The site on this target, a thioesterase superfamily protein from Elusimicrobiota, posed a problem of mixed chemistry. Its loops and strands placed aliphatic side chains close beside charged ones, so a binder had to meet greasy and water-loving groups on the same surface. All structures and binding effects described here came from computation, not from measurement.

Target sequence: MIQKSYFKQNPQDPKPLKYTIERQVRFDELDPLNIMWHGNYASFFEEGRVTLGDKYSIGYLDFFNHGINIPLKKFHVDYVLPLEFKQTYKIETLLYWNEAARLDFEFHIYNQKDELMTTGYSIHLMIDNVKGILVAKPAFFEKFCENWKKGQI

Starting minibinder, 67 residues: MSEETRKAIIEHLQDALGASEEQAIAIVDKLQDLIDSQQEEFKFSYKDYTYELKYDDGIIRLIIIER

Computed backbone of the complex, before any changes:
């Protein structure tokens, strides 16, 4: 078994949004064992998350421009195989459907032979700085989700 | 609200507030009451915080009011 989803999908949910980028491990990201330090995976995941968000116009700045911050609430990494210096990895980012006002991201890191190196997830809240935690999706994101469900994104 | 939406909001509140499942269910029941009664706001306390469910122009917010 290669991978396992962190988030449940209902049959009526649209397919997760998906975007893949390539990234190399930098020398300053290594630990004393000459593999990527376990604390630097957050930057890999963030780069994938930011790029997916920009692709669909649902990134940090898009939410911010509507008065909403999307802070990280939960973060998880499963380390399957270590990442090595100068190797190029594929970071696959998925955004799963959720009925609530949150963003559920899943991440997969593959090497160039398509072997699974890492999986993880991050969960983000939607927070109006003045009015608190959102329960229902803000209007612009609700409209995006309607189009997502219709395949018009 | 649908059972799927209810379950998603319960899990969301557990994550967002650190609420127990029991407390998250209680909050969601109040949310449904607010929608059904067309009331615009409802306050409740959990741990060291006061919260307000506010319905305004079709938008529902959970507002944290610090003590």
């Amino acid at each position: 078994m290669i991978q396992k989803s962190y988030f449940k999908q209902n049959p009526q949910d649209p397919k997760p949004l998906k975007y893949t980028i390539e990234r190399q491990v930098r020398f300053d990201e290594l630990d004393p064992l000459n593999i990527m330090w376990h604390g630097n995976y957050a930057s890999f995941f963030e780069e994938g998350r930011v790029t997916l968000g920009d692709k669909y116009s649902i990134g940090y700045l898009d939410f911010f421009n509507h008065g909403i911050n999307i802070p990280l609430k939960k973060f998880h990494v499963d380390y399957v195989l270590p990442l090595e210096f100068k190797q190029t990895y594929k970071i696959e980012t998925l955004l799963y459907w959720n009925e609530a006002a949150r963003l559920d991201f899943e991440f997969h890191i593959y090497n160039q032979k398509d072997e699974l190196m890492t999986t993880g997830y991050s969960i983000h809240l939607m927070i109006d700085n003045v009015k608190g935690i959102l329960v229902a999706k803000p209007a612009f994101f609700e409209k995006f989700c309607e189009n997502w469900k219709k395949g018009q994104i | 609200m649908s059972e799927e939406t209810r379950k998603a909001i319960i899990e969301h509140l557990q994550d967002a507030l650190g609420a127990s499942e029991e407390q998250a269910i209680a909050i969601v029941d109040k949310l449904q009451d607010l929608i059904d009664s067309q009331q615009e706001e409802f306050k409740f306390s959990y741990k060291d915080y006061t919260y307000e469910l506010k319905y305004d122009d079709g938008i529902i917010r959970l507002i944290i009011i610090e003590r």

The binder initially made contact through its first helix and third strand. On the helix, His12 lay against target Ala100 and Arg102, Asp15 formed salt bridges with target Lys74 and Arg102, and Ala16 touched target Leu125 and Ile133. On the strand, Leu62 shared a backbone hydrogen bond with target Ile133. Each step applied swaps to the working design, the best binder found up to that point.

With H12T/I35F/I60T, the complex was predicted to be tighter than with the starting design. Binder Thr12 gave up histidine's hydrogen bonds to the backbone of target Ala101 and Leu134 and bonded to target Arg102 instead. On the third strand, where Ile60 had only grazed the target, Thr60 rested against target Val135 and bonded to it backbone to backbone. Position 35, in the second helix, made no lasting contact. Threonine suits strands, and the extended pairing plausibly helped, although no swap was tested alone. All three were kept.

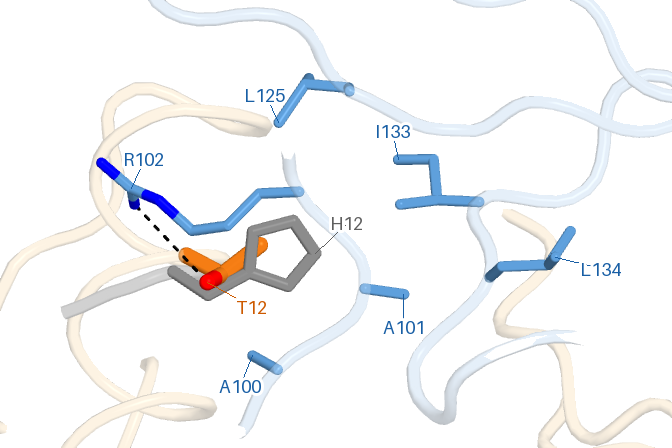
H12T is shown with the old side chain in gray, the new one in orange, and target residues including Ala100, Arg102 and Leu134 in blue. Only one of the repeated predictions is pictured each time, with dashes for its possible hydrogen bonds; the text goes by what most predictions agree on, which may be fewer bonds.

The computed effect of A16I/I59L on binding was neutral. In the binder's first helix, Ile16 reached target Lys73, Lys74, Ile123 and Leu125, while Leu59 on the third strand added target Ile68 and Pro138 to an existing contact with Leu134. Binder Asp15, however, lost its salt bridges, which may have offset the wider packing. The working design stayed as it was.

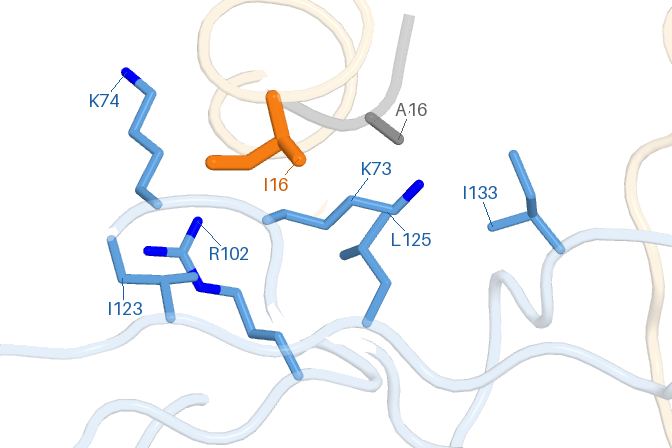
A16I is shown among target Lys73, Lys74, Ile123 and Leu125.

The A16I/A26L variant was predicted to be affinity-enhancing. Binder Ile16 again spread across the target's strands, where the hydrocarbon stems of lysines can serve as packing partners alongside Ile123 and Leu125. Binder Asp15 again lost its salt bridges, but this time gained a backbone hydrogen bond to target Lys74. Position 26, in the second helix, had no steady contact before or after, so any contribution from leucine was presumably indirect. Both swaps entered the working design.

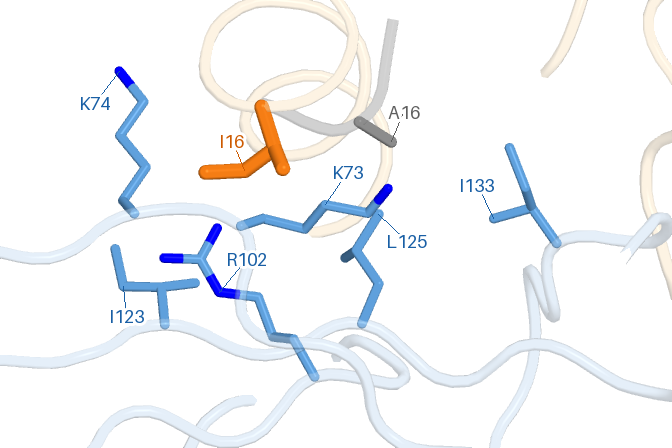
A16I is shown with target Lys73, Lys74, Arg102, Ile123, Leu125 and Ile133.

For E4Q/L62K, modelled binding showed a large loss relative to the working design. Gln4, early in the binder's first helix, kept its contact with target Glu99 and added a hydrogen bond to target Asp13. Binder Lys62 bonded to the backbone of target Val130 and Lys131, while the pairing with target Ile133 passed to binder Ile63 and the backbone bond from Thr60 to target Val135 disappeared. This suggested that the strand had slipped out of register. The pair was discarded.

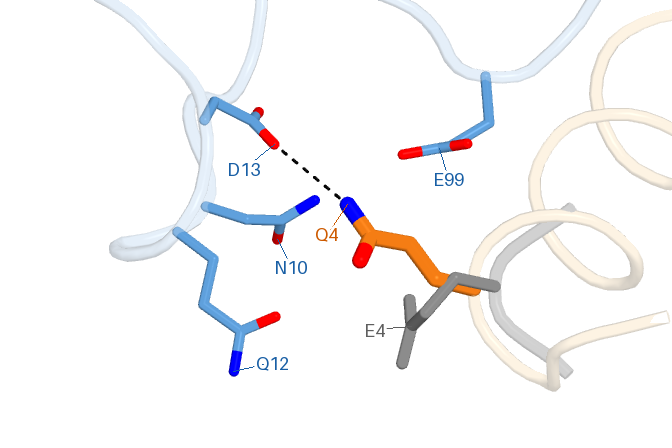
E4Q is shown near target Asn10, Gln12, Asp13 and Glu99.

Adding T5V/A8I was expected to make binding much weaker. In the working design's first helix, Thr5 hydrogen-bonded to target Glu99, and Ala8 sat against target Glu99 and Ala100. The variant could not be placed reliably on the target, so its contacts were unknown. Removing the hydroxyl at position 5, crowding position 8, or both could have been responsible, and neither swap was kept.

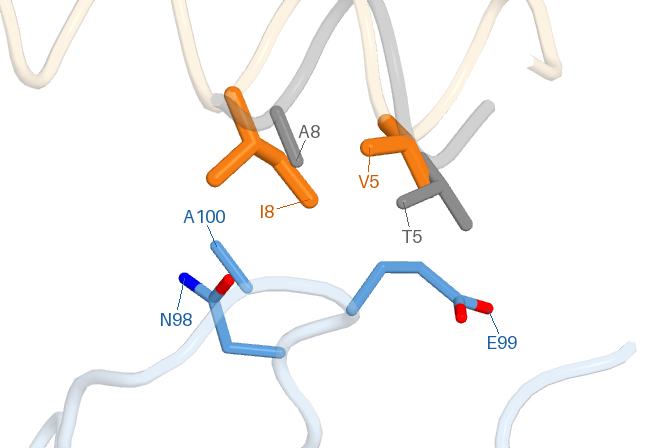
T5V and A8I are shown beside target Asn98, Glu99 and Ala100.

Against the working design, I10K/R61Y tied on predicted affinity. On the binder's third strand, Arg61 had formed a salt bridge with target Asp128; tyrosine gave this up and lay against target Lys131 and Gly132. A new salt bridge from binder Asp56 to target Lys131 may have compensated. Position 10, in the first helix, held no persistent contact either way. The swaps were not adopted.

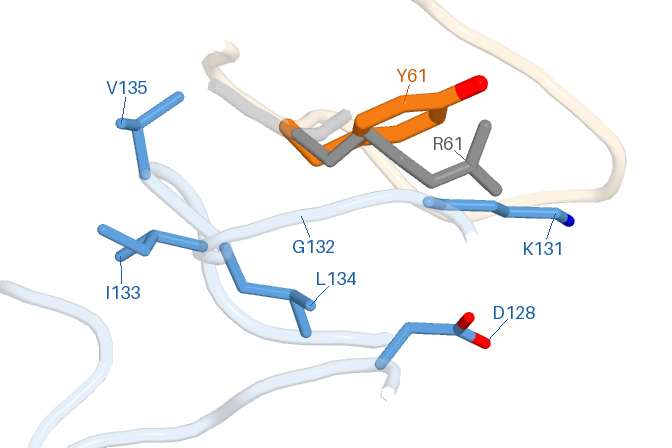
R61Y is shown with target residues including Asp128, Lys131 and Gly132.

The complex bearing A8V/T12V was likely far looser than that of the working design, and no dependable arrangement emerged for it. Valine resembles threonine in shape but cannot supply the hydroxyl that binder Thr12 offered to target Arg102. At position 8, it also added bulk where alanine had fitted against target Glu99 and Ala100. Either change might explain the loss, and both were dropped.

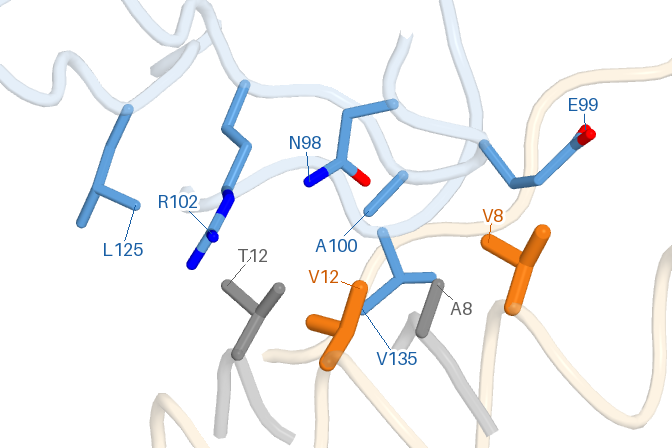
A8V and T12V are shown near target Glu99, Ala100 and Arg102.

The predicted effect of L17V/I59L on binding was favorable. In the first helix, the shorter Val17 let go of target Leu125 but stayed on Ile133. Binder Leu59 touched target Pro138 as well as Leu134, and binder Leu62 gained a contact with target Val135. Since I59L had earlier been part of a tie, the benefit may have depended on trimming position 17 or on the changed background. Both swaps were carried forward.

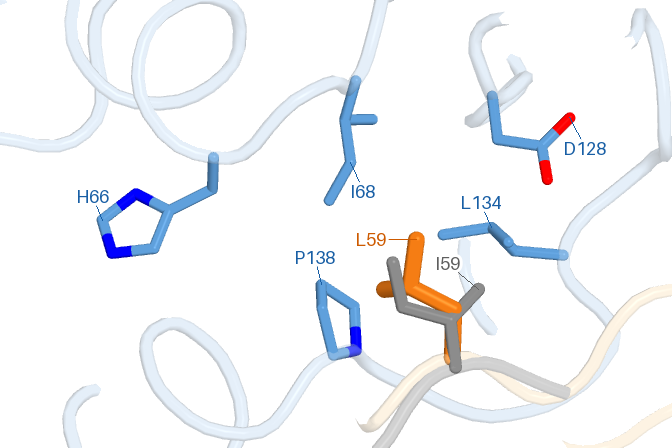
I59L is shown with target residues including Ile68, Leu134 and Pro138.

Modelling marked E4A/K54G as affinity-lowering. Binder Ala4 touched target Glu99 and removed a close approach of negative charges, while position 54, on the second strand, had no regular partner on the target. The contacts therefore did not explain the loss. Glycine often destabilizes strands, which offered one possible cause. The working design was retained.

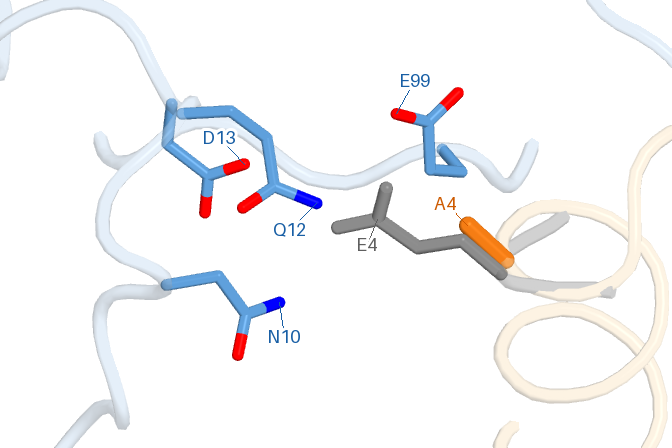
E4A is shown near target Asn10, Gln12, Asp13 and Glu99.

When binding was computed for T12V/L62Q, the result was a heavy loss, with no trustworthy placement of the binder. The swaps removed the hydroxyl facing target Arg102 and put a polar amide where binder Leu62 had met target Val135. Both positions had figured in earlier large losses, but always with a second change, so the blame could not be divided. Neither swap was retained.

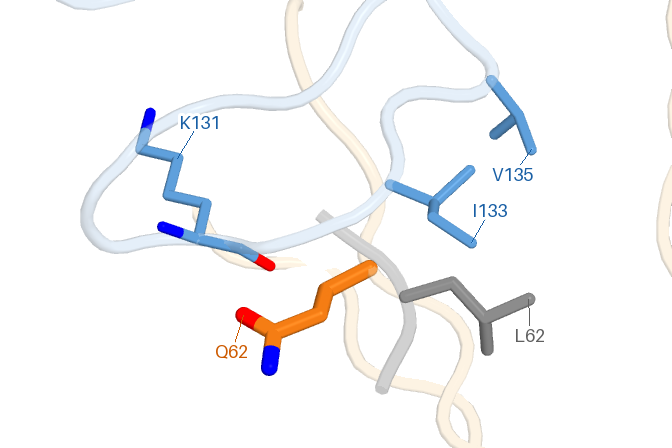
L62Q is shown beside target Lys131, Ile133 and Val135.

Adding D57N/R61H was expected to make binding tighter. Binder His61 stayed against target Asp128 and Gly132, replacing arginine's salt bridge to Asp128 with a hydrogen bond. A compact ring may satisfy that carboxylate at less cost in flexibility than a long arginine. Asn57, in a binder loop, made no steady contact but removed a negative charge, and binder Glu4 no longer brought its charge close to target Glu99. The credit remained shared, and both swaps joined the working design.

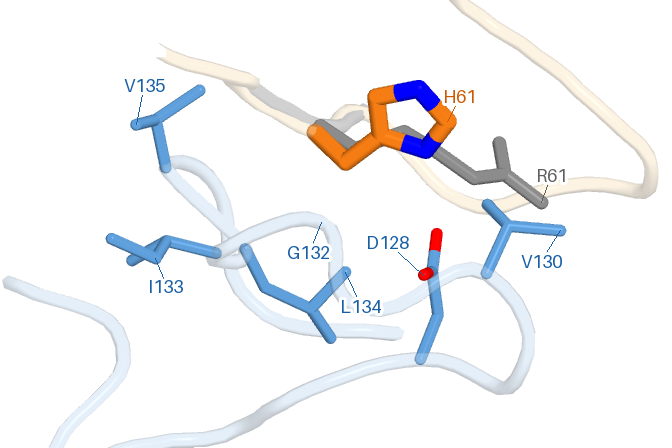
R61H is shown with target residues including Asp128, Val130 and Gly132.

Against this working design, E41K/H61F lost badly on predicted affinity. Binder Phe61 touched target Asp128, Lys131, Gly132 and Leu134, but could not hydrogen-bond to the aspartate, and binder Leu59 lost its hold on target Leu134. Position 41, on the first strand, remained outside the steady interface. Broader packing apparently did not repay what was disturbed, and the pair was rejected.

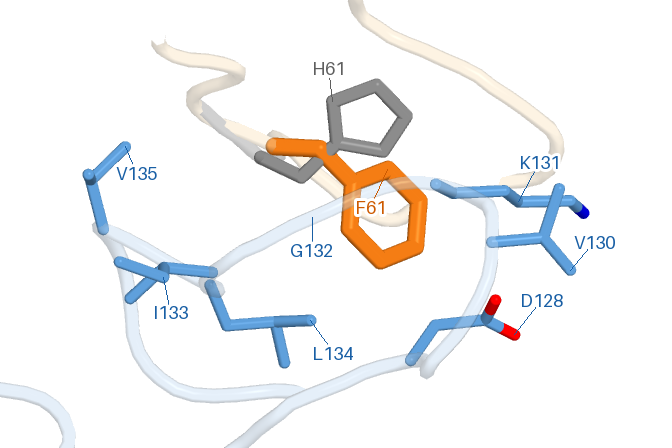
H61F is shown among target Asp128, Lys131, Gly132 and Leu134.

The complex with E4A/I9T/D56R was likely about as tight as that of the working design. Binder Ala4 still met target Glu99, Thr9 only brushed target Ala100 where isoleucine had rested on it, and position 56 on the second strand engaged nothing consistently. Binder Thr60 also lost its packing against target Val135. The tie suggested some tolerance at positions 4 and 9, and pointed toward K54G in the earlier loss. These swaps were left out.

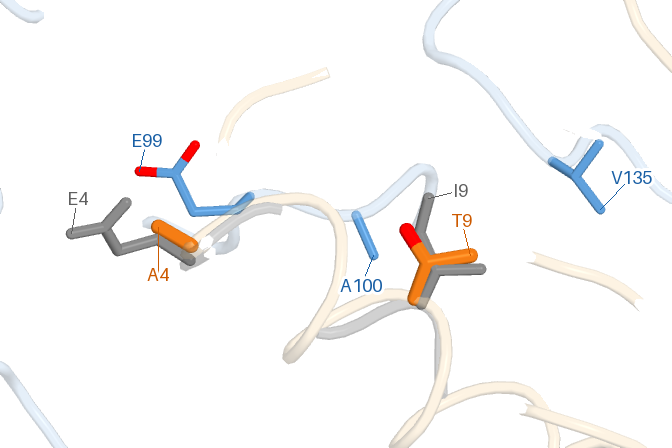
I9T and E4A are shown with target Glu99, Ala100 and Val135.

I10K/D33E had essentially no computed effect on binding. Neither position, in the binder's first and second helices respectively, held a stable contact before or after. Binder Glu4 drifted off target Glu99 without evident cost, and the working design went unchanged.

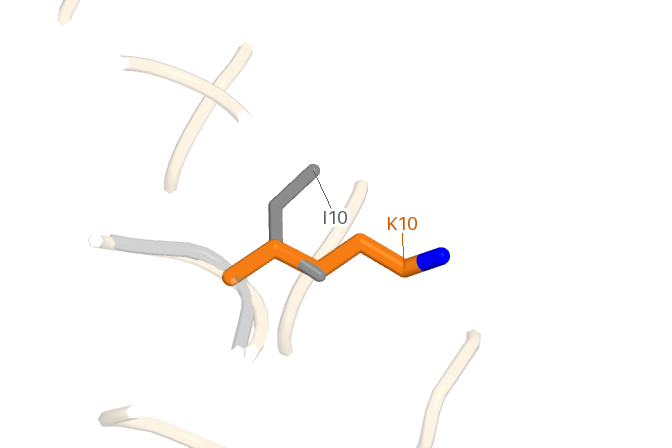
I10K is shown with no target residue near enough to be drawn.

V17D/H61Y was predicted to be strongly affinity-lowering. Binder Asp17 scarcely reached target Leu125 and Ile133, hydrophobic neighbors ill suited to a carboxylate, and binder Ile16 lost target Ile123. Tyr61 lay along target Lys131, Gly132 and Leu134 without histidine's bond to Asp128. Tyrosine had earlier been part of a tie against arginine, so the aspartate was a reasonable suspect, though giving up histidine may also have mattered. Both swaps were set aside.

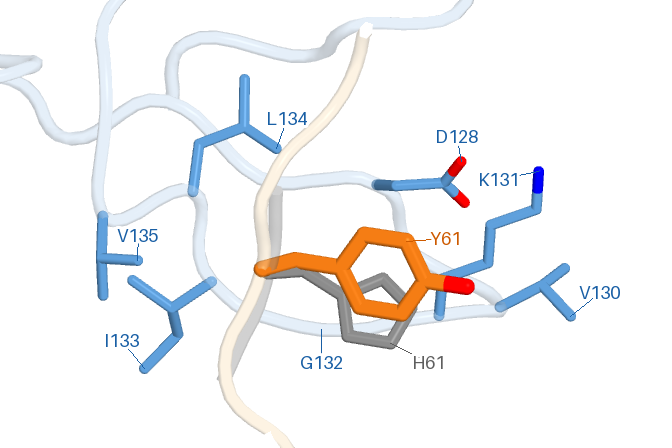
H61Y is shown among target Asp128, Lys131, Gly132 and Leu134.

Modelled binding for L31F/L62F fell far below that of the working design. Phe31, in the binder's second helix, still touched target Val135, and Phe62 kept its backbone bond to target Ile133 while packing against both residues. Nearby, however, binder His61 lost target Asp128 and binder Leu59 lost target Ile68. The larger rings may have pushed the strand out of its seat, and they were not kept.

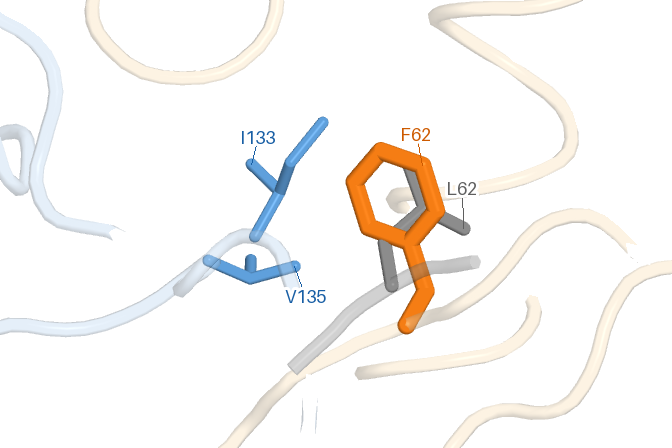
L62F is shown beside target Ile133 and Val135.

Adding A8Y/L31K/L53F was expected to weaken binding greatly, and the variant had no convincing docked structure. Tyrosine brought a large ring to the spot where binder Ala8 met target Glu99 and Ala100. Lysine put a charge where binder Leu31 had covered target Val135, and phenylalanine enlarged a second-strand residue that had only skimmed that valine. Any of these could have contributed, and all were discarded.

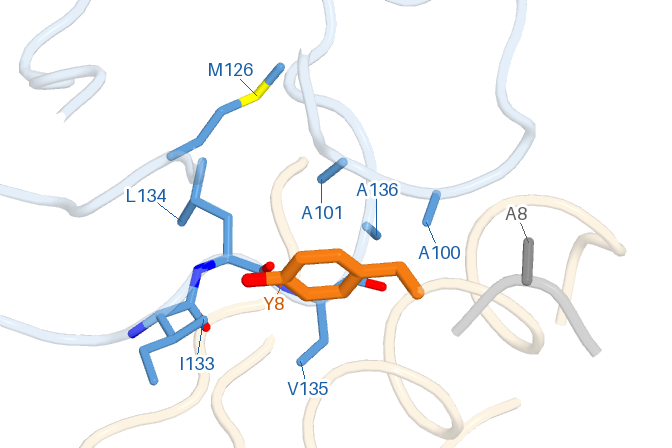
A8Y is shown with the variant laid onto the earlier design's pose, near target Ala100, Ala101, Met126 and Val135.

Against the working design, L31V/L59M lost by a wide margin on predicted affinity. Binder Val31 still touched target Val135, and Met59 retained target Ile68, Leu134 and Pro138. Binder Thr60 stopped packing against Val135 as Ile9 began to, while binder Glu4 bonded to target Gln12 but approached the like charge of target Glu99. These modest shifts did not account for so large a loss, although leucine's shape may have mattered at either position. The swaps were rejected.

The best design overall was therefore the one reached with D57N/R61H. It carried H12T/A16I/L17V/A26L/I35F/D57N/I59L/I60T/R61H, had a confidently modelled interface, and was predicted to bind far better than the start.

Final sequence: MSEETRKAIIETLQDIVGASEEQAILIVDKLQDLFDSQQEEFKFSYKDYTYELKYDNGLTHLIIIER

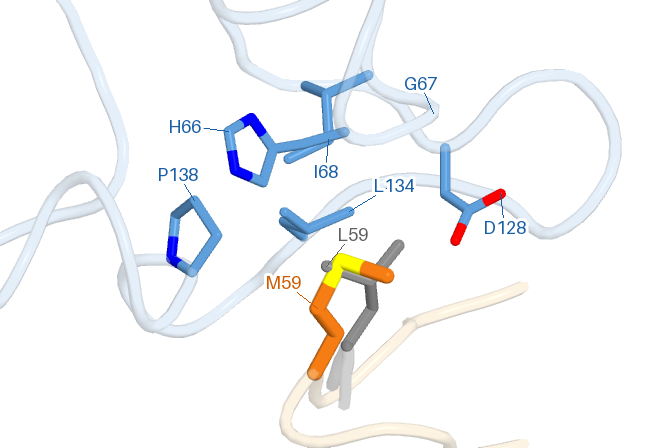
L59M is shown with target residues including Ile68, Leu134 and Pro138.



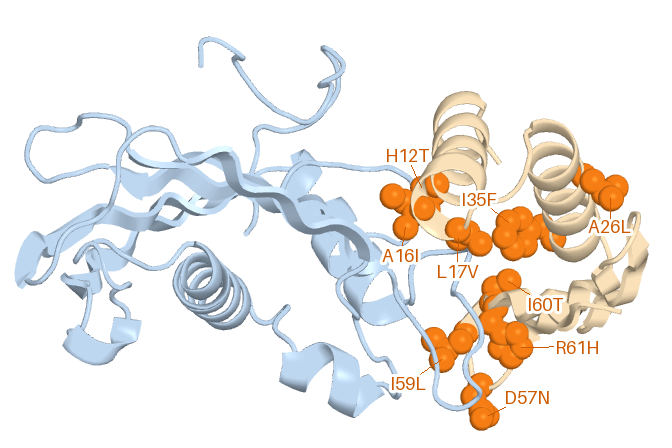
The whole final complex is shown with the target in pale blue, the binder in pale orange, and side chains that differ from the start as orange spheres.

The predictions favored a binder that gripped this target with a helix and a strand together. On the helix, they favored hydroxyls at positions 5 and 12 for target Glu99 and Arg102, a small alanine at 8, and branched hydrophobic residues at 16 and 17 for the surface around target Ile123, Leu125 and Ile133. On the strand, they favored Thr60 and Leu62 pairing with the backbone of target Val135 and Ile133, Leu59 against target Ile68, Leu134 and Pro138, and a compact hydrogen-bonding histidine at 61 for target Asp128. Binder Leu31 completed the cover over target Val135.

The disfavored variants added bulk at binder position 8, removed the hydroxyl at 5 or 12, put charged or polar groups at 17, 31 or 62, or placed glycine in the second strand. Others exchanged His61 for a larger aromatic ring or reshaped the leucines at 31, 59 and 62. Because the swaps always came in groups, each of these preferences remained an inference from predicted binding.